The target is a TIGR02757 family protein from Campylobacterota: MINIKRKLDKLIKNNIYEINEEKLDPVMIAQKYNDEYIALIAALFAYGNVKAILKFLNSIDYSFFKTGKIPKNLYYRFQTKEDVKEFFKTLYLMKKEFSLNELFLKGYKKENNVIDGLREIIKTIYKINPYNSKGYEFIIGKIPPHKTKGVSPYKRWNMFLRWMVRDTEPDLGIWRGVKKSDLIIPLDTHTHKVSLKLGLLKRKSYDLQSAIELTQNLKKFDPTDPLKYDFALYRIGQFKLNL

The starting binder is a 126-residue nanobody: EVQLVESGGGLVQAGGSLRLFCAASGFTFSNYIMAWLRQAPGKRREWVADIDREGYTYYADSVKDRFTISRDNAKNTVSLQMNSLKPEDTAIYFCARADFDPDSWFLGFGLIPDYWGQGTQVTVSS

Co-folded model of the target and the binder:
């Protein structure tokens, strides 16, 4: 644990994380527009090939949030044109009535639990538009149940929360009222494997409980900002660094 | 009726190359992600590669940089070019039409084949 902390801290100090034309990341869309609703679109479509993701995200005319002219002919991987249209329609309607930050706080503040905040947003999404399809459910996810074992890690949602709450590059820090220490690491299969190999995670199941366990172990390294280690863990596998 | 017919399998020496071909009918081919799966003797069927509707390709680590998946939407075909073949590539190879399950987050990309063909045997000798 202490040796692992020292090695991770060294990787962070050496600025191993870069976002540029040669190391693409969907956070670039969130940075470009600096808007919570556009950031949510970027986070939720961030599955699959990064070049395909960015091609799709850059093809969207985001002025629909003002005009109400919902794009009708866009699709991406698992979403049909109808799925995409209905999702953008939902977000258009939501933005007229809700701040995502305030909606999240309504759930989060009950127990300072980010999953309660996500539940509030996701419930509102499904309440606003009764549209139903596999593609629509895939992009939004299920309303989080009140358990953590055998539950999705909510990777794309936790990545969105990281972007909104952490205020150091590359994250945006545009939300208020949520503590960095309450965030859950956006656990993907790569970070899961690396964390098992490093001994930072013992649970072999890829689920929300594992994301929570990893986050708790990172809080032993930094109680106030455990997610600062997210990029270091990602880079260890990418650069094949020995620890 | 959905039909996927594989061809191009055979016996090849290690280090050799082989091209698999799949003819698809009975559905709007351009609307689907297409995949190659394989099943070695005594093992479970495993994903090898897929190609999405936009032509972006995805590969299992074991075949990355050796195999190339491609599609021709005008001819309703998908191909798998297999180079630098190894004995561990020996398997029955299946062309598959992919679907997804919103609950399959634990399987990576969430792909589930909903139709596949009879398969074509590839045997790589040492």
């Amino acid at each position: 644990m202490i040796n692992i902390k020292r090695k991770l801290d060294k990787l962070i100090k050496n600025n191993i994380y870069e976002i540029n034309e040669e190391k693409l990341d969907p956070v670039m869309i969130a940075q470009k527009y600096n808007d919570e609703y556009i950031a949510l679109i970027a986070a939720l479509f961030a599955y699959g090939n990064v070049k395909a993701i960015l091609k799709f995200l850059n093809s969207i005319d985001y002025s629909f949030f003002k005009t109400g002219k919902i794009p009708k002919n866009l699709y991406y991987r698992f979403q049909t044109k109808e799925d995409v249209k209905e999702f953008f329609k939902t977000l258009y309607l939501m933005k007229k009535e809700f701040s995502l930050n305030e909606l999240f706080l309504k759930g989060y503040k009950k127990e300072n639990n980010v999953i309660d905040g996500l539940r509030e947003i996701i419930k509102t999404i499904y309440k606003i538009n009764p549209y139903n399809s596999k593609g629509y459910e895939f992009i939004i996810g299920k309303i989080p149940p009140h358990k953590t074992k055998g539950v999705s890690p909510y990777k794309r949602w936790n990545m969105f929360l990281r972007w909104m709450v952490r205020d150091t590059e590359p994250d945006l820090g545009i939300w208020r009222g949520v503590k960095k220490s309450d965030l859950i690491i956006p656990l993907d299969t790569h970070t899961h494997k690396v964390s098992l190999k490093l001994g930072l995670l013992k649970r072999k199941s890829y689920d929300l409980q594992s994301a929570i366990e990893l986050t708790q172990n990172l809080k032993k390294f930094d109680p106030t900002d455990p997610l600062k280690y997210d990029f270091a863990l990602y880079r260890i596998g990418q650069f094949k660094l020995n620890l | 009726e959905v039909q996927l017919v594989e061809s191009g399998g055979g016996l090849v020496q290690a280090g050799g190359s082989l091209r698999l071909f799949c003819a698809a009918s009975g559905f709007t081919f351009s609307n689907y992600i297409m995949a190659w799966l394989r099943q070695a003797p005594g093992k479970r069927r495993e994903w090898v590669a897929d190609i999405d509707r936009e032509g972006y390709t995805y590969y299992a680590d074991s075949v990355k940089d050796r195999f190339t998946i491609s599609r021709d939407n005008a001819k309703n075909t998908v191909s798998l070019q297999m180079n630098s073949l190894k004995p561990e590539d020996t398997a029955i190879y299946f062309c598959a039409r992919a679907d997804f399950d919103p609950d399959s987050w634990f399987l990576g990309f969430g792909l589930i084949p909903d139709y596949w063909g009879q398969g074509t045997q590839v045997t790589v000798s040492s």

Residues are numbered sequentially along each chain, not by an antibody scheme. Every structure and outcome here is a computational prediction, untested by experiment.

The site spans helices and loops. The binder's second complementarity-determining loop, CDR2, meets target Gly48, Asn49, Ala52, Tyr75 and Arg77, while CDR1 touches target Phe78. CDR3 covers target Phe78 and the helix carrying Lys134 and Phe138, and reaches the target loops around Pro153 and Tyr206.

## Round 1: position 99

With asparagine in place of Asp99, the binder is predicted to show a large loss in affinity relative to the start. Binder Asp99 forms a salt bridge with target Lys134, whereas the variant cannot be placed reliably on the target. Asparagine has nearly the same shape but is neutral, which suggests that the charge matters.

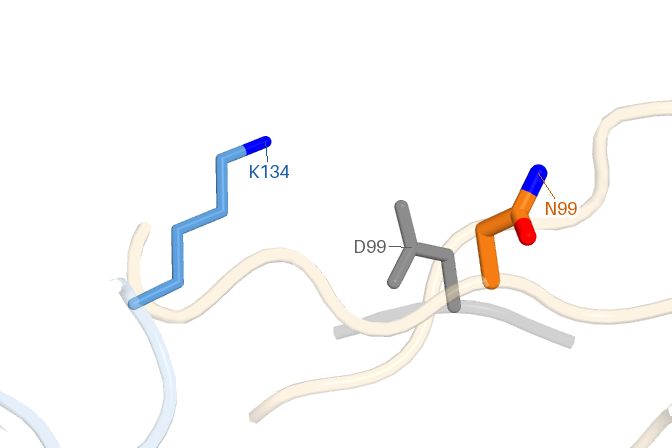
Asparagine (orange) in place of binder Asp99 (gray), with target Lys134 (blue). Here and below, any dashes link polar atoms that lie close in one sampled model; the text follows the consensus of the predictions, so the two can differ.

## Round 2: positions 54 and 100

With serine in place of Glu54 and proline in place of Phe100, predicted binding trails the start badly. Binder Glu54 hydrogen-bonds to target Tyr75. Binder Phe100 rests against target Phe78, Lys134, Gly135 and Phe138, and its backbone hydrogen-bonds to that lysine. No dependable complex emerges for the variant. Proline removes the aromatic ring and constrains the backbone, but either substitution could be responsible.

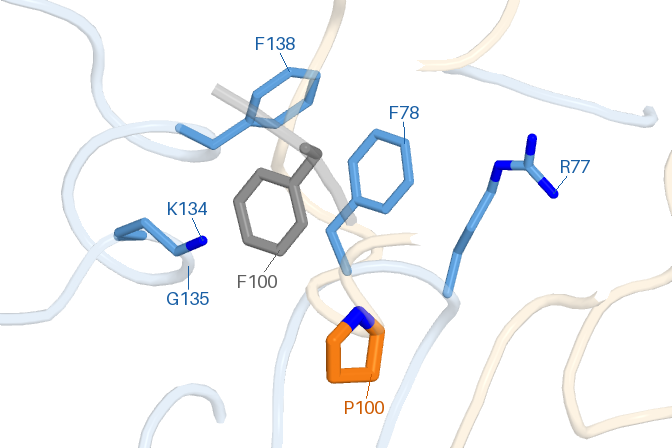
Proline in place of binder Phe100, laid onto the earlier pose, with target Arg77, Phe78, Lys134, Gly135 and Phe138.

## Round 3: positions 56 and 109

My read on phenylalanine in place of Tyr56 and glycine in place of Phe109 is a probable gain in predicted affinity. Binder Tyr56 lies against target Ala52, and phenylalanine adds target Lys51 and Lys55. Without its hydroxyl, the ring may sit more comfortably along the lysines' hydrocarbon stems.

Binder position 109 gives up target Gly48 and only grazes target Phe78, while binder Trp105 loses target Tyr206. The credit cannot be divided between the substitutions, and both carry forward.

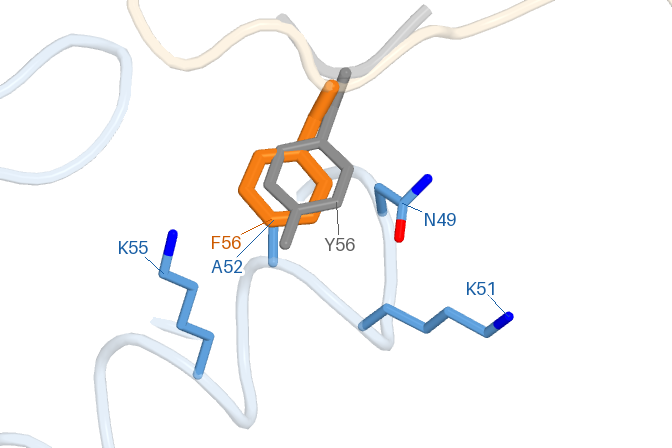
Phenylalanine in place of binder Tyr56, with target Asn49, Lys51, Ala52 and Lys55.

## Round 4: position 108

The calculations indicate that tyrosine in place of Gly108 favors complex formation. Binder Gly108 only brushes target Thr189, and the tyrosine finds no lasting partner on the target. Elsewhere, binder Trp105 regains target Tyr206, and binder Arg53 loses its hydrogen bond to the backbone of target Arg77. These contacts do not clearly explain the gain, though replacing a flexible glycine might steady CDR3. The tyrosine is kept.

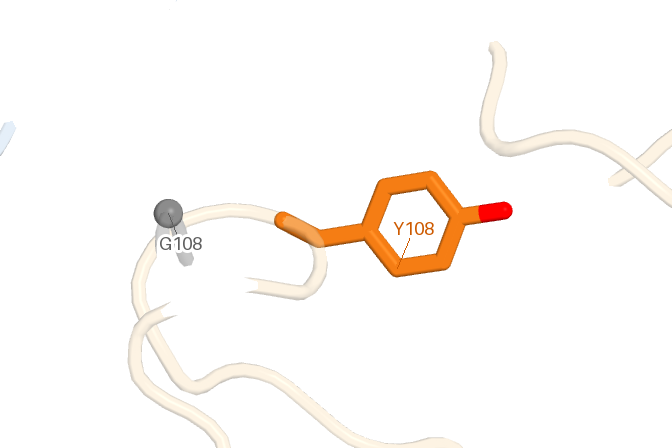
Tyrosine in place of binder Gly108, with the old binder laid onto the new pose and no target residue near enough to draw.

## Round 5: positions 100 and 110

With leucine in place of Phe100 and alanine in place of Gly110, the binder is expected to have far less affinity than the best design so far. Binder Phe100 sits against target Phe78 and Phe138, and binder Gly110 skims the latter. The variant's placement is uncertain. Leucine may fit this aromatic patch poorly, or alanine's methyl group may crowd the loop. Neither is retained.

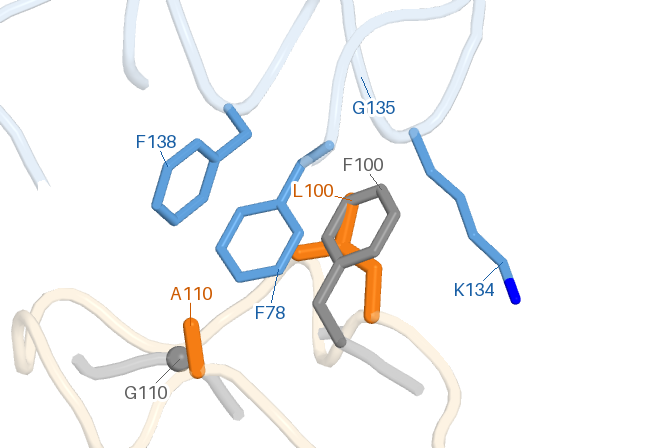
Leucine in place of binder Phe100 and alanine in place of binder Gly110, with target Phe78, Lys134, Gly135 and Phe138.

## Round 6: position 99

With leucine in place of Asp99, modelled binding falls far behind the best design so far. Leucine cannot make the salt bridge to target Lys134, and no trustworthy bound arrangement appears. A polar and a hydrophobic replacement both fare poorly here, strengthening the inference that the lysine needs a negative partner.

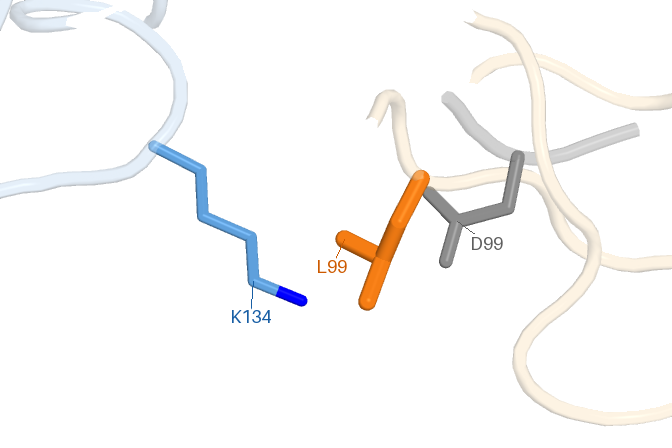
Leucine in place of binder Asp99, with target Lys134.

## Round 7: position 100

Histidine in place of Phe100 reads as a large loss in predicted affinity. The variant has no reliable pose to compare with phenylalanine's packing against target Phe78, Lys134, Gly135 and Phe138. This time position 100 changes alone, so the loss belongs to it. Histidine is aromatic but smaller and more polar, suggesting that this patch needs a hydrophobic ring.

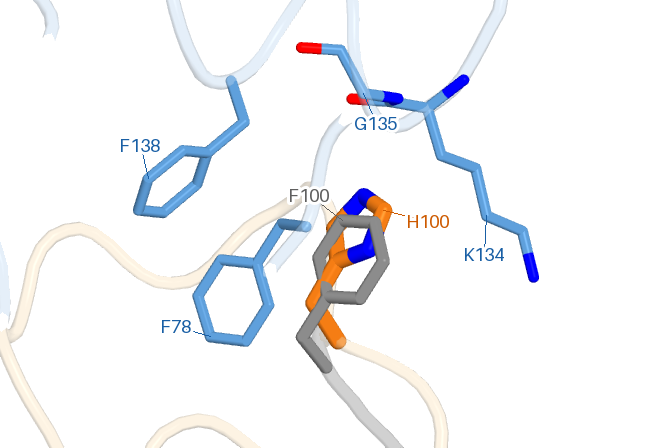
Histidine in place of binder Phe100, with target Phe78, Lys134, Gly135 and Phe138.

## Round 8: position 58

Leucine in place of Tyr58 is calculated to favor complex formation strongly. At the start, binder Tyr58 touches target Gly48, Asn49 and Arg77, but entering this round it holds only Gly48. Leucine lies against both target Gly48 and Asn49, although binder Leu111 loses target Phe78. A compact, branched side chain may fit this target loop better than a long ring. This variant becomes the best design so far.

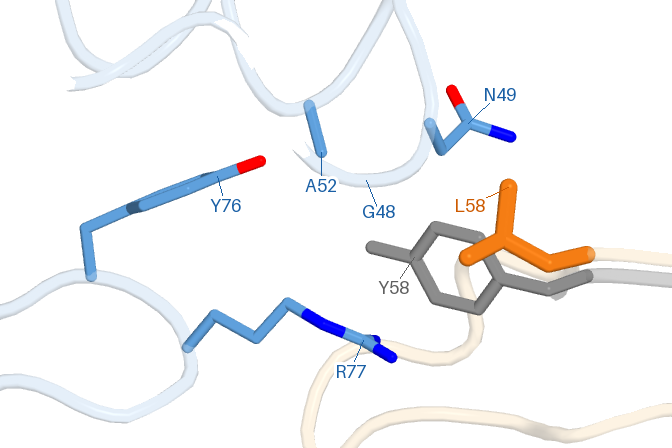
Leucine in place of binder Tyr58, with target Gly48, Asn49, Ala52, Tyr76 and Arg77.

## Round 9: position 50

With leucine in place of Asp50, the binder is predicted to suffer a steep drop in affinity. Binder Asp50 forms a salt bridge with target Arg77, and the variant finds no convincing position on the target. Leucine probably leaves the arginine's positive charge uncompensated at the interface, so the aspartate stays.

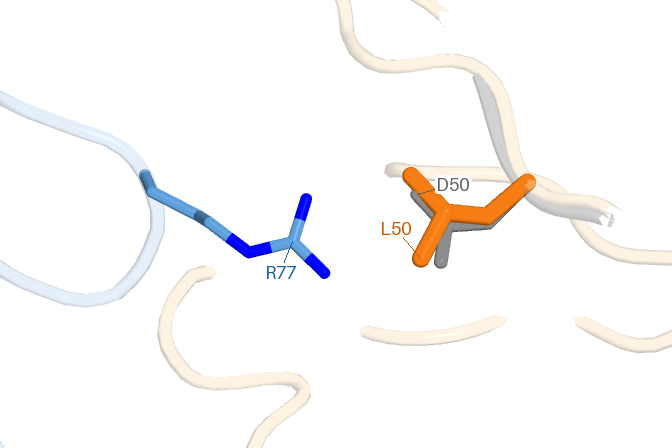
Leucine in place of binder Asp50, laid onto the earlier pose, with target Arg77.

## Round 10: positions 54 and 103

With glutamine in place of Glu54 and glycine in place of Asp103, predicted binding resembles that of the best design so far. Binder Glu54 by now forms a salt bridge with target Lys55, whereas glutamine leans on target Tyr75. Binder Asp103 pairs with target Lys142 but also lies near the negative target Glu137, so glycine removes an attraction and a repulsion together.

Binder Arg53 and Trp105 gain hydrogen bonds to the backbones of target Arg77 and Tyr206, respectively, while the tryptophan loses target Asp207. These changes may roughly cancel, and neither substitution carries forward.

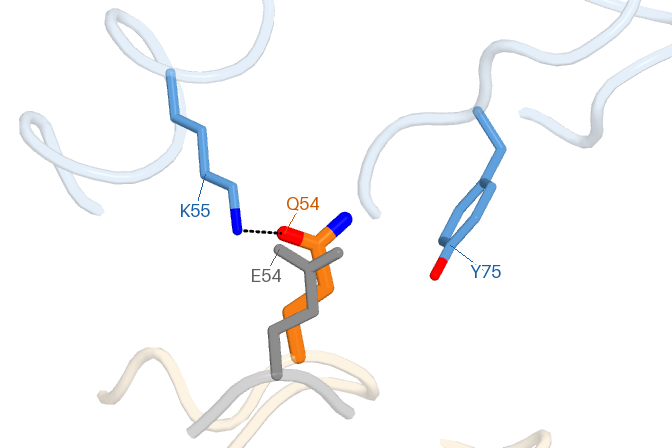
Glutamine in place of binder Glu54, with target Lys55 and Tyr75.

## Round 11: position 58

I read serine in place of Leu58 as a large loss in computed affinity. Where leucine packs against target Gly48 and Asn49, serine scarcely reaches them, and the return of binder Leu111 to target Phe78 does not compensate. Taken with the tyrosine result, this points to a preference for a medium-sized hydrophobic side chain. Leucine remains.

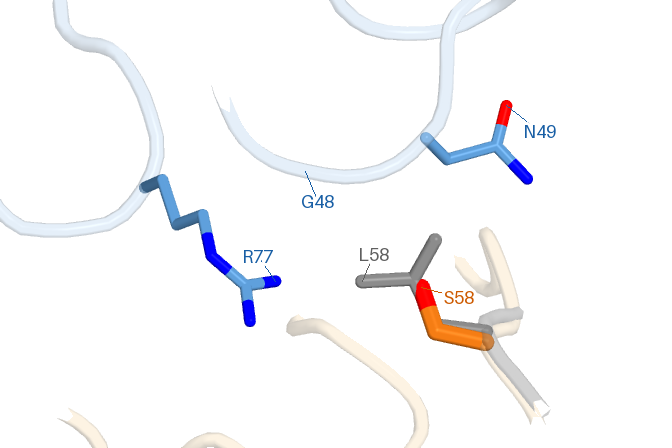
Serine in place of binder Leu58, with target Gly48, Asn49 and Arg77.

## Round 12: position 56

The calculations indicate that leucine in place of Phe56 strongly disfavors the complex. The ring spans target Asn49, Lys51, Ala52 and Lys55, while leucine meets only target Ala52 and Tyr76. Binder Glu54 loses its salt bridge to target Lys55, binder Thr57 its backbone hydrogen bond to target Asn49, and binder Ile33 its contact with target Arg77. New packing on target Tyr75 and Lys142 does not make up the difference. The ring may help hold its neighbors in position.

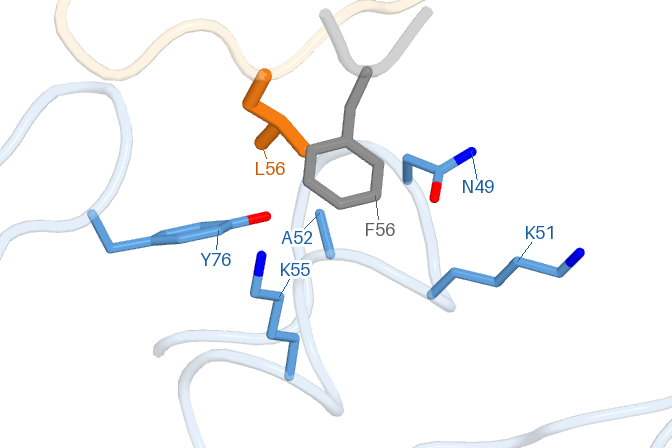
Leucine in place of binder Phe56, with target Asn49, Lys51, Ala52, Lys55 and Tyr76.

## Round 13: position 56

With valine in place of Phe56, the binder is expected to show much lower affinity than the best design so far. Valine retains only target Ala52, and binder Glu54 and Ile33 again lose target Lys55 and Arg77, respectively. Since leucine and valine are both hydrophobic, the likely missing ingredient is phenylalanine's broad, flat face.

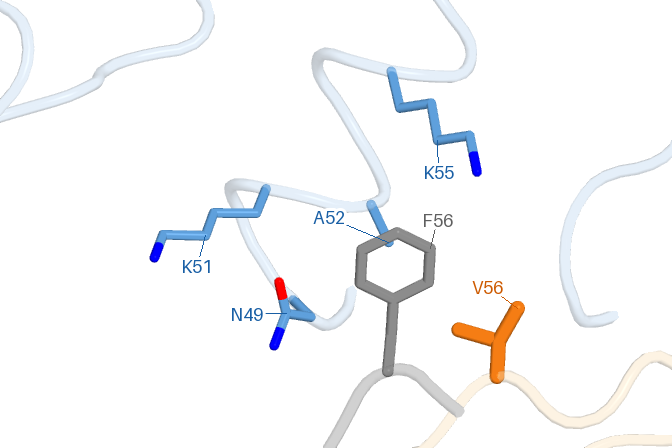
Valine in place of binder Phe56, with target Asn49, Lys51, Ala52 and Lys55.

## Round 14: position 52

With lysine in place of Asp52, predicted binding lags far behind the best design so far. Binder Asp52 makes only glancing contact with target Ala52, and the variant has no well-defined pose, so direct contacts do not explain the loss. One possibility is that a long, positive side chain is unwelcome near target Arg77. The aspartate is kept.

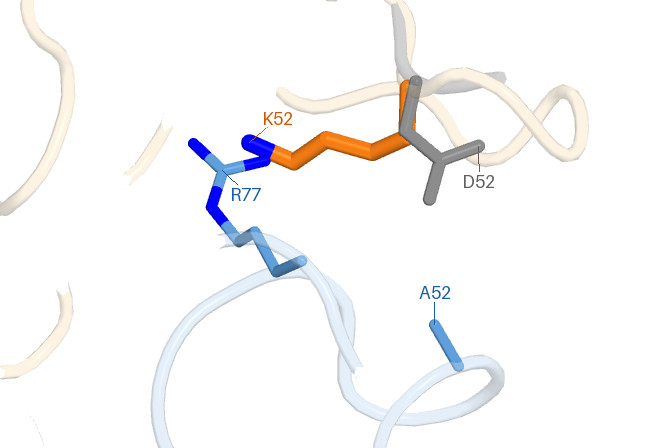
Lysine in place of binder Asp52, laid onto the earlier pose, with target Ala52 and Arg77.

## What the predictions favor

The best design overall comes from round 8 and ranks far above the start in predicted binding. It carries phenylalanine in place of Tyr56, leucine in place of Tyr58, tyrosine in place of Gly108 and glycine in place of Phe109, and its interface is modelled with confidence.

Its sequence is: EVQLVESGGGLVQAGGSLRLFCAASGFTFSNYIMAWLRQAPGKRREWVADIDREGFTLYADSVKDRFTISRDNAKNTVSLQMNSLKPEDTAIYFCARADFDPDSWFLYGGLIPDYWGQGTQVTVSS

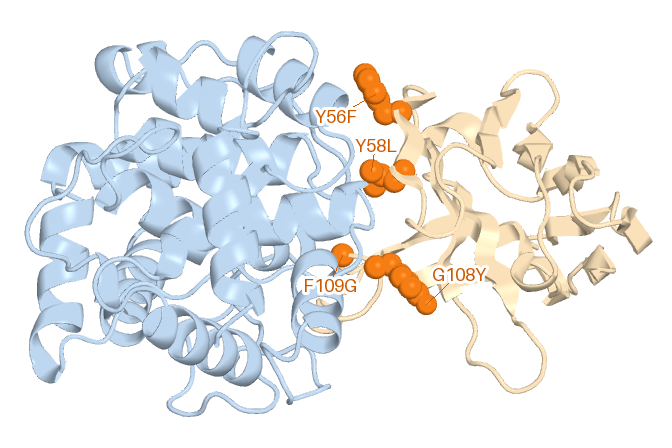
The whole final complex, with the target pale blue, the binder pale orange and side chains that differ from the start as orange spheres.

The predictions favor aspartates at binder positions 50 and 99, facing target Arg77 and Lys134. They also favor phenylalanine at binder position 100 against target Phe78 and Phe138, phenylalanine at 56 along target Lys51, Ala52 and Lys55, and leucine at 58 against target Gly48 and Asn49. Binder Tyr108 helps for unclear reasons, while binder Gly109 is never tested alone. Binder Trp105 makes broad contact, though no round varies it.

The changes to avoid in the binder are neutral residues at 50 or 99, histidine at 100, smaller aliphatic side chains at 56, serine at 58 and lysine at 52. Binder Glu54 and Asp103 tolerate replacement, at least as a pair, so a salt bridge in a model is not by itself evidence that a residue is essential.